Changing a nanobody against a DUF4160 domain-containing protein

The surface this nanobody covers is a patch of strands and loops, set with histidines, aromatic rings and acidic side chains, on a DUF4160 domain-containing protein from Campylobacterota. All structures and binding effects here are model predictions, and experiments might show otherwise.

Target sequence: MPEISRFYRIRITIYFDDHPPSHFHAQYAEHEALFSIKDGEMTNGNLPNTAKKLVKKWYKLQKENILNAWEHIQNDEVFEKVPPLD

Starting nanobody: QVQLQESGGGLVQPGGSLRLSCAASGSLSSINLMGWYRQVPGKERELVATINSRGRKQFADSARGRFTISRGNAKNTVYLQMNNLKPEDTAVYYCWSYDYGRPLVSTWGQGTQVTVSS

The predicted pose of the binder on its target:
Amino acid sequence: MPEISRFYRIRITIYFDDHPPSHFHAQYAEHEALFSIKDGEMTNGNLPNTAKKLVKKWYKLQKENILNAWEHIQNDEVFEKVPPLD
Amino acid sequence: QVQLQESGGGLVQPGGSLRLSCAASGSLSSINLMGWYRQVPGKERELVATINSRGRKQFADSARGRFTISRGNAKNTVYLQMNNLKPEDTAVYYCWSYDYGRPLVSTWGQGTQVTVSS
């Protein structure tokens, strides 16, 4: 439900904001990290370098869709899933 | 290390109610998420509800309008009130926490069975 995309065994999730900066969650195996909605940079946690690069690549391609999903989720509105990285 | 202990699961008839409780022990930073996922055998865990540090509540569509989520006084306990239960709500319910501290940590409880059957 809060999962907005999934690719290469990486799960991307957005929850309601409760602290700055606004972020999405990335999970890969036992690793978890937060990435900034605004610039796609990792702000907390850690991922293996390959997974981190894949998330950043996906962000670069999908930035507008990610921002749109984030806004809809924050307003408790229906959101569109973001296309996965292929 | 945070540990999560669920309670309140059980067998209930359709239309009935259950209240699940989850207590977090250990260190949980003031900025955190707590909530509930559920899992039917053979399927992925799915979100039911979360509550963040500001008290904002997020629900899956299947739970919206029937379930409520709240925190206890010390904010290290979370409750899921489940009303108007249906057979499709039968699952193992897992308490879940996401601690935004350093390090960033997610934790799962051991799960509590909820069975909705006549």

Numbering is sequential along each chain and follows no antibody scheme. Each mutant changes one binder residue in the best design so far, initially the starting nanobody, and is compared with that design.

Is Tyr100Gln, in CDR3, deleterious to binding of the target?

Prediction: Yes, deleterious. Tyr100 lies against the target's His19, His23, His25 and Leu34, hydrogen bonds to His25, and bonds through its backbone to Asn44. The mutant has no reliable placement on the target. Glutamine is polar too, but probably cannot fill this site as tyrosine does.

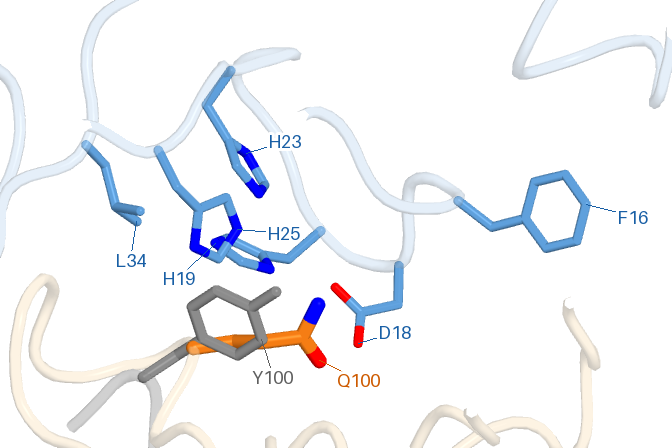
Tyr100Gln laid onto the earlier design's pose near the target's His19, His23, His25 and Leu34, with the old side chain gray, the new one orange and target residues blue. Each close-up shows one of several predicted models, with close polar atoms joined by dashes; a bond that most other predictions lack is treated as absent in the text.

Can Arg56Tyr, in CDR2, be regarded as beneficial for engaging the target?

Prediction: No, it is highly detrimental. Arg56 rests on the target's Phe16 and hydrogen bonds to the backbone of Gln74. With tyrosine, the binding position becomes uncertain. Arginine's long, flexible chain may be needed to make both contacts.

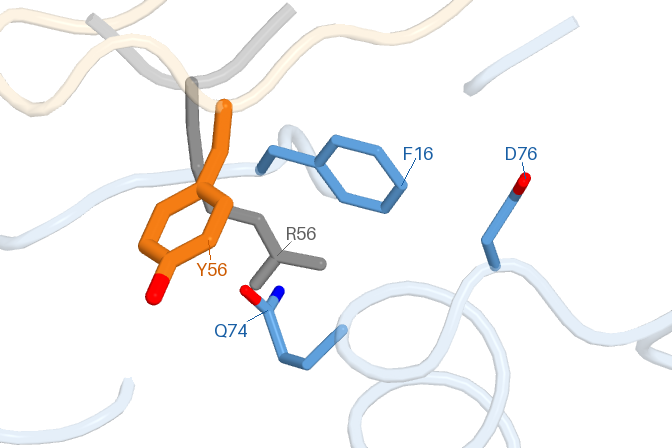
Arg56Tyr near the target's Phe16, Gln74 and Asp76.

What's the binding verdict on Leu33Val, in CDR1?

Prediction: Unfavorable, with much weaker binding. Leu33 leans on the target's Tyr15, and the mutant yields no dependable complex. Valine is also hydrophobic, but it is shorter and may not reach the ring.

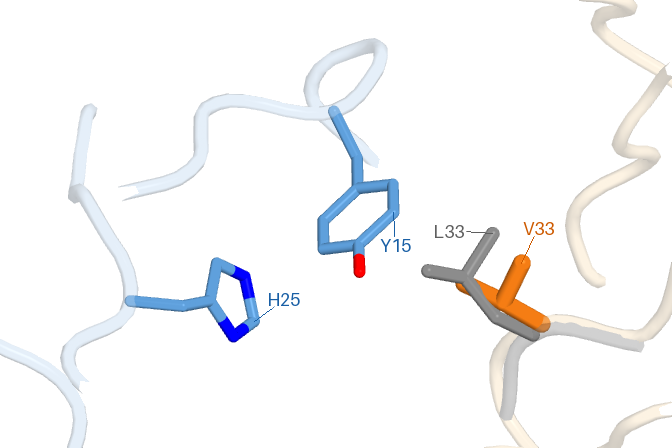
Leu33Val near the target's Tyr15 and His25.

Does Gly101Arg, in CDR3, affect how the binder binds the target?

Prediction: It seems to, and binding weakens. Gly101 only grazes the target's Asn44, yet arginine leaves the docking uncertain. Contacts explain little here; the loop may rely on glycine's backbone freedom.

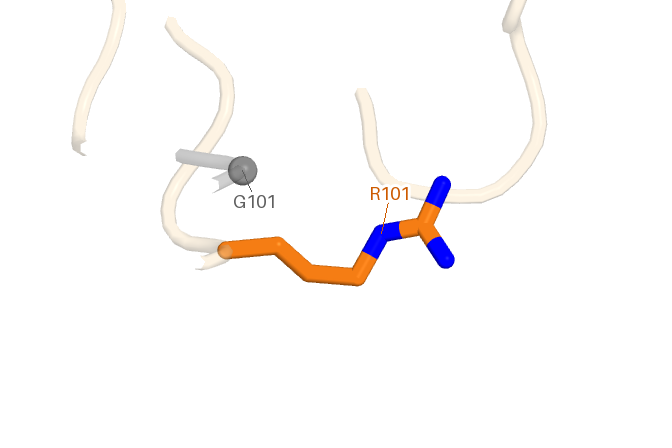
Gly101Arg, with no target residue close enough to be drawn.

Is Asn52His, in CDR2, deleterious to binding?

Prediction: Yes, severely so. Asn52 hydrogen bonds to the target's backbone at Phe16 and Asp17 and touches Asp18. No convincing arrangement emerges with histidine, whose larger ring probably cannot reproduce the small amide's bonding geometry.

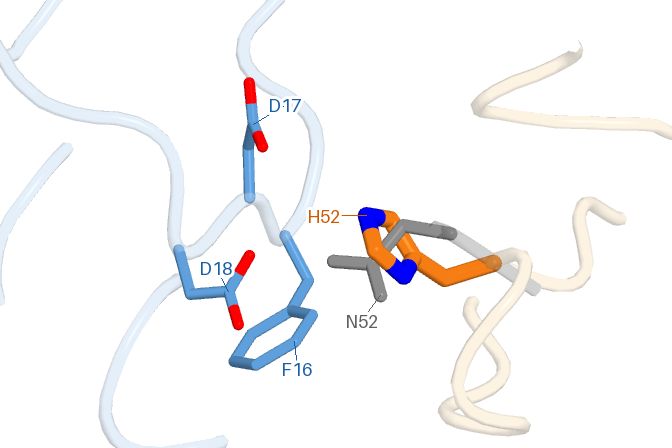
Asn52His near the target's Phe16, Asp17 and Asp18.

Can Arg102Ser, in CDR3, be regarded as beneficial?

Prediction: No, it is detrimental. Arg102 hydrogen bonds to the backbone of the target's Thr43, and the serine mutant cannot be placed with confidence. Serine is much shorter, but these contacts alone do not establish the cause.

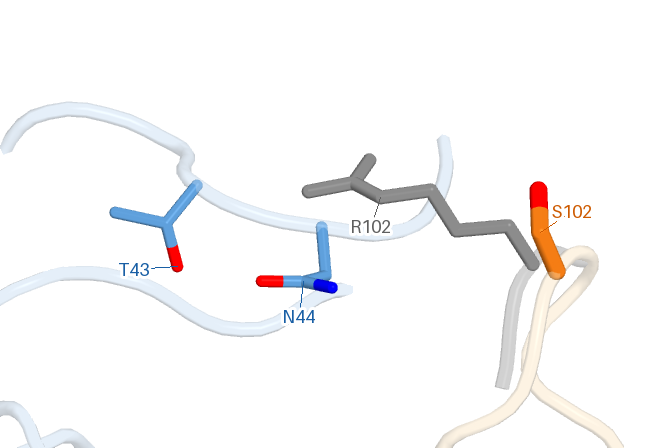
Arg102Ser near the target's Thr43 and Asn44.

What's the binding verdict on Tyr100Phe?

Prediction: Unfavorable, with far weaker binding. Phenylalanine keeps the ring that sits among the target's histidines and Leu34, yet the mutant finds no secure position. Only the hydroxyl is removed, which suggests that the hydrogen bond to the target's His25 matters.

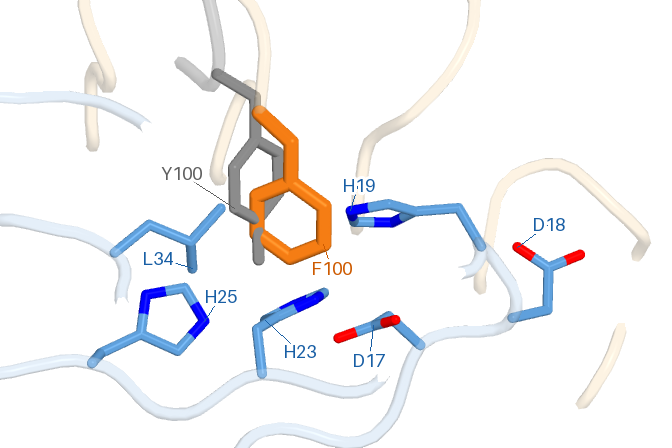
Tyr100Phe near the target's His19, His23, His25 and Leu34.

Does Tyr100Asn affect how the binder binds?

Prediction: It seems to, and binding weakens sharply. Asparagine is likely too short to replace tyrosine's packing and its bond to the target's His25, and the complex is again poorly defined. Taken together, the changes here suggest that ring and polar tip are both needed.

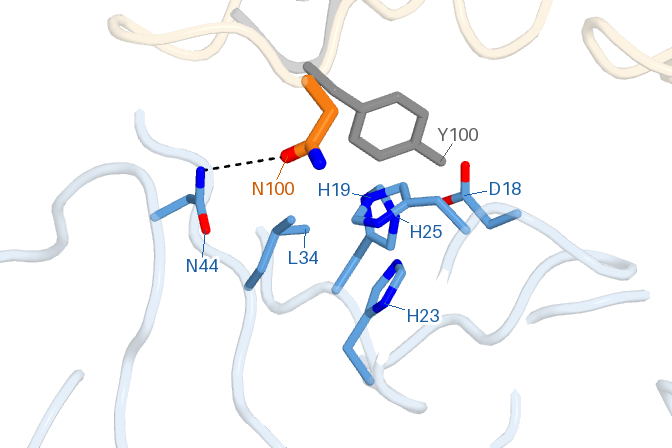
Tyr100Asn near the target's His19, His23, His25, Leu34 and Asn44.

Is Arg56Pro deleterious to binding?

Prediction: Yes, deleterious. The mutant has no trustworthy binding position. Proline, like tyrosine, lacks the arginine tip and reach that probably let this residue span the target's Phe16 and Gln74.

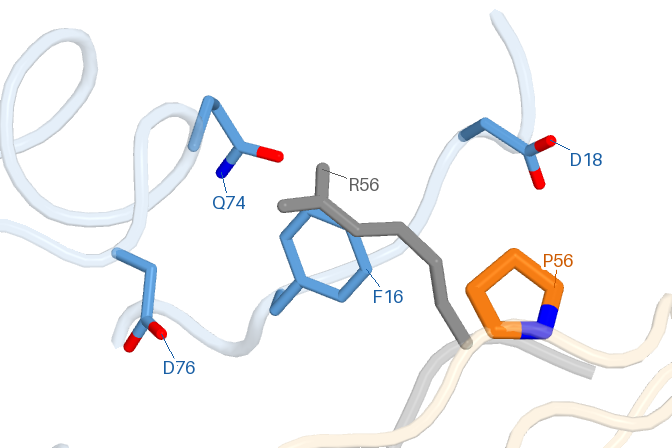
Arg56Pro near the target's Phe16, Gln74 and Asp76.

Can Arg54Ser, in CDR2, be regarded as beneficial?

Prediction: No, it is detrimental. Arg54 lies along the target's Asp18 and hydrogen bonds to its backbone. With serine, the docking is unresolved, perhaps because a long, positive side chain suits this acidic loop better.

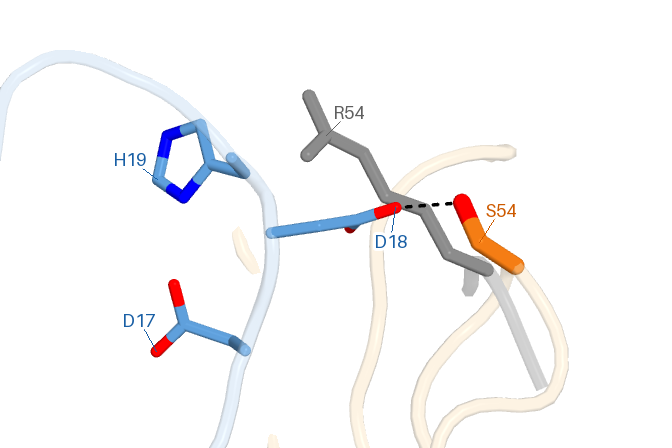
Arg54Ser near the target's Asp17, Asp18 and His19.

What's the binding verdict on Tyr98Leu, in CDR3?

Prediction: Favorable, with stronger binding. Tyr98 touches the target's His25, Glu32 and Leu34 and hydrogen bonds to the first two, whereas leucine only rests against Glu32. The binder also loses Thr50's contact with Tyr15 and the hydrogen bonds from Asn52 to Asp17 and Ser106 to Glu32. These losses do not explain the gain, though a smaller residue may let CDR3 settle more easily. Leu98 is carried forward in the new best design so far.

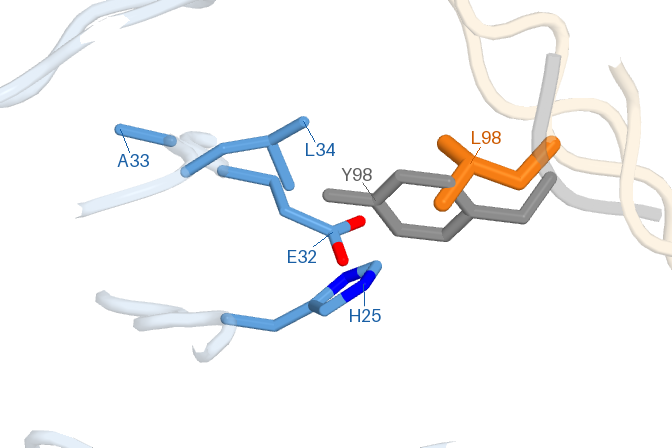
Tyr98Leu near the target's His25, Glu32, Ala33 and Leu34.

Does Gly101Pro affect how the binder binds?

Prediction: It seems to, and binding weakens greatly. In the best design so far, Gly101 makes a backbone hydrogen bond to the target's Asn44. The mutant has no clear placement. Proline restricts the backbone and lacks an amide hydrogen, so it may disturb the loop's shape and bonding.

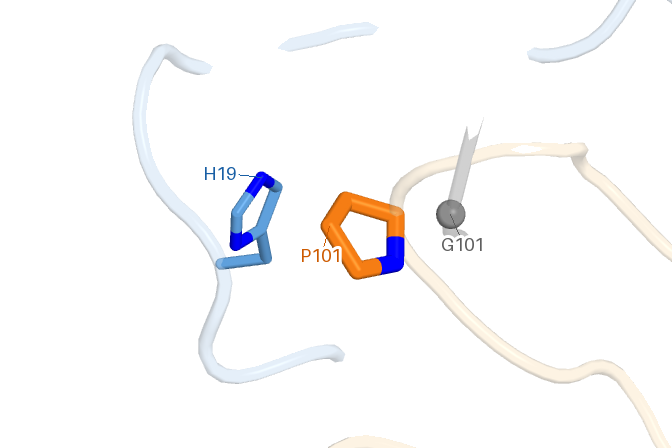
Gly101Pro near the target's His19.

Is Ser106Arg, in CDR3, deleterious to binding?

Prediction: No, it is strongly advantageous. Ser106 now scarcely reaches the target's Glu32, while arginine forms a salt bridge with it. The binder's Thr50 regains contact with the target's Tyr15, although framework residue Tyr37 loses its hydrogen bond there. The new charge pairing is the likeliest reason for the gain. Arg106 joins Leu98 in the best design so far.

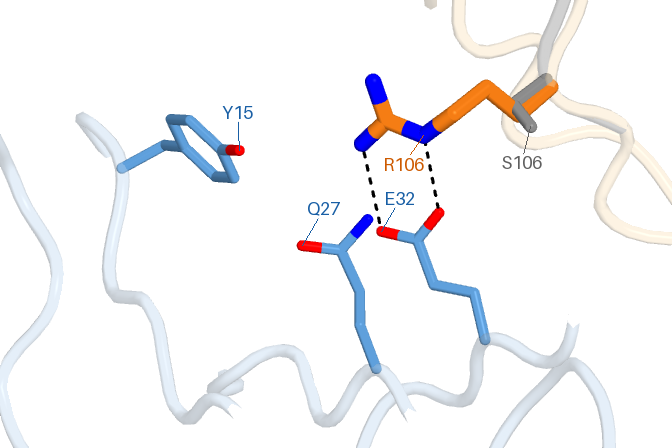
Ser106Arg near the target's Tyr15, Gln27 and Glu32.

Can Gly101Tyr be regarded as beneficial?

Prediction: No, it is very detrimental. Gly101 still bonds through its backbone to the target's Asn44, but the tyrosine mutant gives no credible complex. Since arginine, proline and tyrosine all fare poorly, the loop probably needs glycine's small size or flexibility.

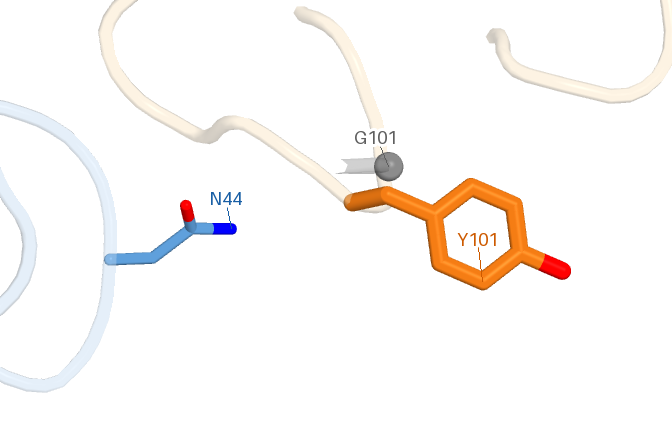
Gly101Tyr laid onto the earlier design's pose near the target's Asn44.

What's the binding verdict on Leu104Val, in CDR3?

Prediction: Unfavorable, with much weaker binding. Leu104 covers the target's Glu32, Ala33, Leu34, Asn44 and Gly45, and valine keeps only Glu32 and Asn44. The target's Tyr15 trades contacts with the binder's Thr50 and Gln58 for ones with Tyr37 and Trp96. The binder's Asn52 loses its bond to Phe16, while its Arg64 gains a salt bridge with Asp76. The shorter side chain seems to underfill its patch and let the binder shift.

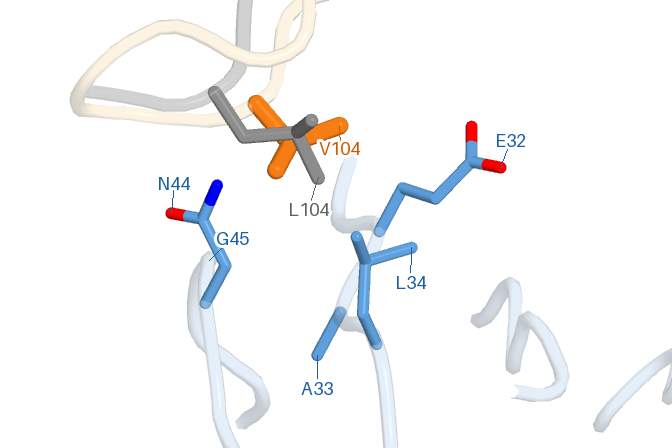
Leu104Val near the target's Glu32, Ala33, Leu34, Asn44 and Gly45.

Does Arg102Pro affect how the binder binds?

Prediction: It doesn't appear to. Arg102 bonds to the backbone of the target's Thr43 and lies against Asn44. Proline merely brushes Asn44, and the binder's Gly101 loses its bond to that residue. These contacts thus look dispensable in this design. Why serine fared worse is unclear, though it was tried in the starting nanobody. Arg102 stays.

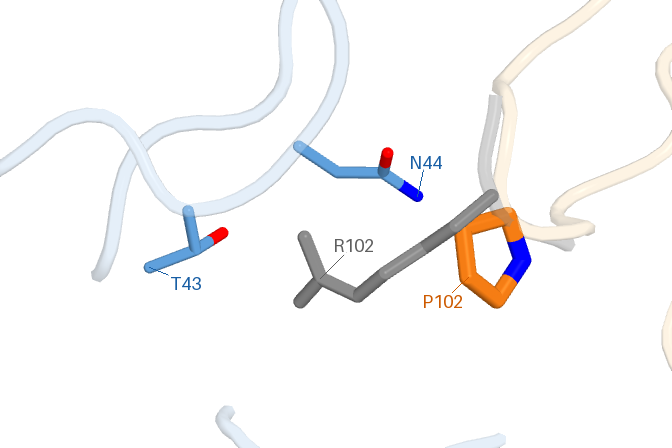
Arg102Pro near the target's Thr43 and Asn44.

Is Ser53Thr, in CDR2, deleterious to binding?

Prediction: Yes, markedly so. Ser53 makes only slight contact with the target's Asp18, and threonine has no lasting contact. Next door, the binder's Asn52 loses its bond to Phe16 and its packing on Asp18. Its Trp96 and Arg106 gain contacts with Tyr15, and Arg64 pairs with Asp76, apparently without compensating. The added methyl group may push CDR2 out of place.

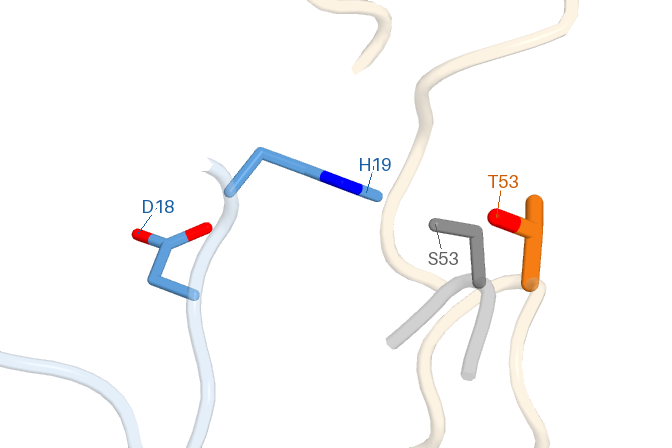
Ser53Thr near the target's Asp18 and His19.

The best design overall carries Tyr98Leu and Ser106Arg. It is predicted to bind far better than the starting nanobody, with moderate confidence in the modelled interface.

Final sequence: QVQLQESGGGLVQPGGSLRLSCAASGSLSSINLMGWYRQVPGKERELVATINSRGRKQFADSARGRFTISRGNAKNTVYLQMNNLKPEDTAVYYCWSLDYGRPLVRTWGQGTQVTVSS

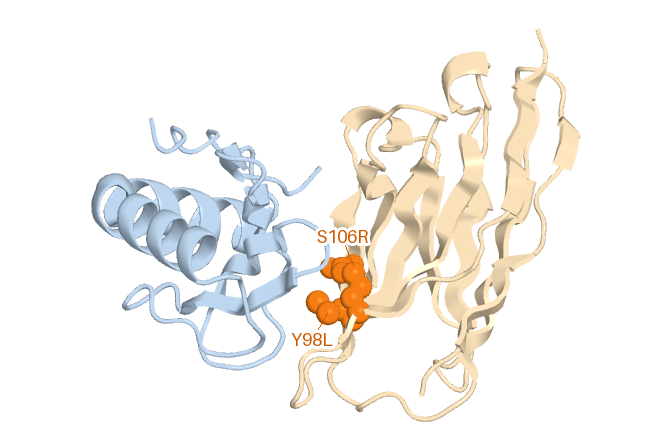
The whole final complex, with the target pale blue, the binder pale orange and the side chains that differ from the start as orange spheres.

Against this target, the predictions favor a CDR3 with tyrosine at 100, offering both ring and hydroxyl to the target's histidine cluster, and glycine at 101. They favor leucine at 104 to cover the patch around the target's Leu34 and Asn44, with leucine at 98 and positively charged arginine at 106 both meeting its Glu32. Position 102 accepts arginine or proline in the final design.

Along the target's loop from Tyr15 to Asp18, they favor leucine at binder position 33 against the tyrosine ring, a compact asparagine at 52 to bond with the backbone, a small serine at 53, and long arginines at 54 and 56. The changes to avoid are shortening Leu33 or Leu104, removing Tyr100's ring or hydroxyl, replacing Gly101 or the CDR2 arginines, putting serine at 102, and adding bulk at 52 or 53. Even chemically conservative swaps at this interface can carry a large predicted cost.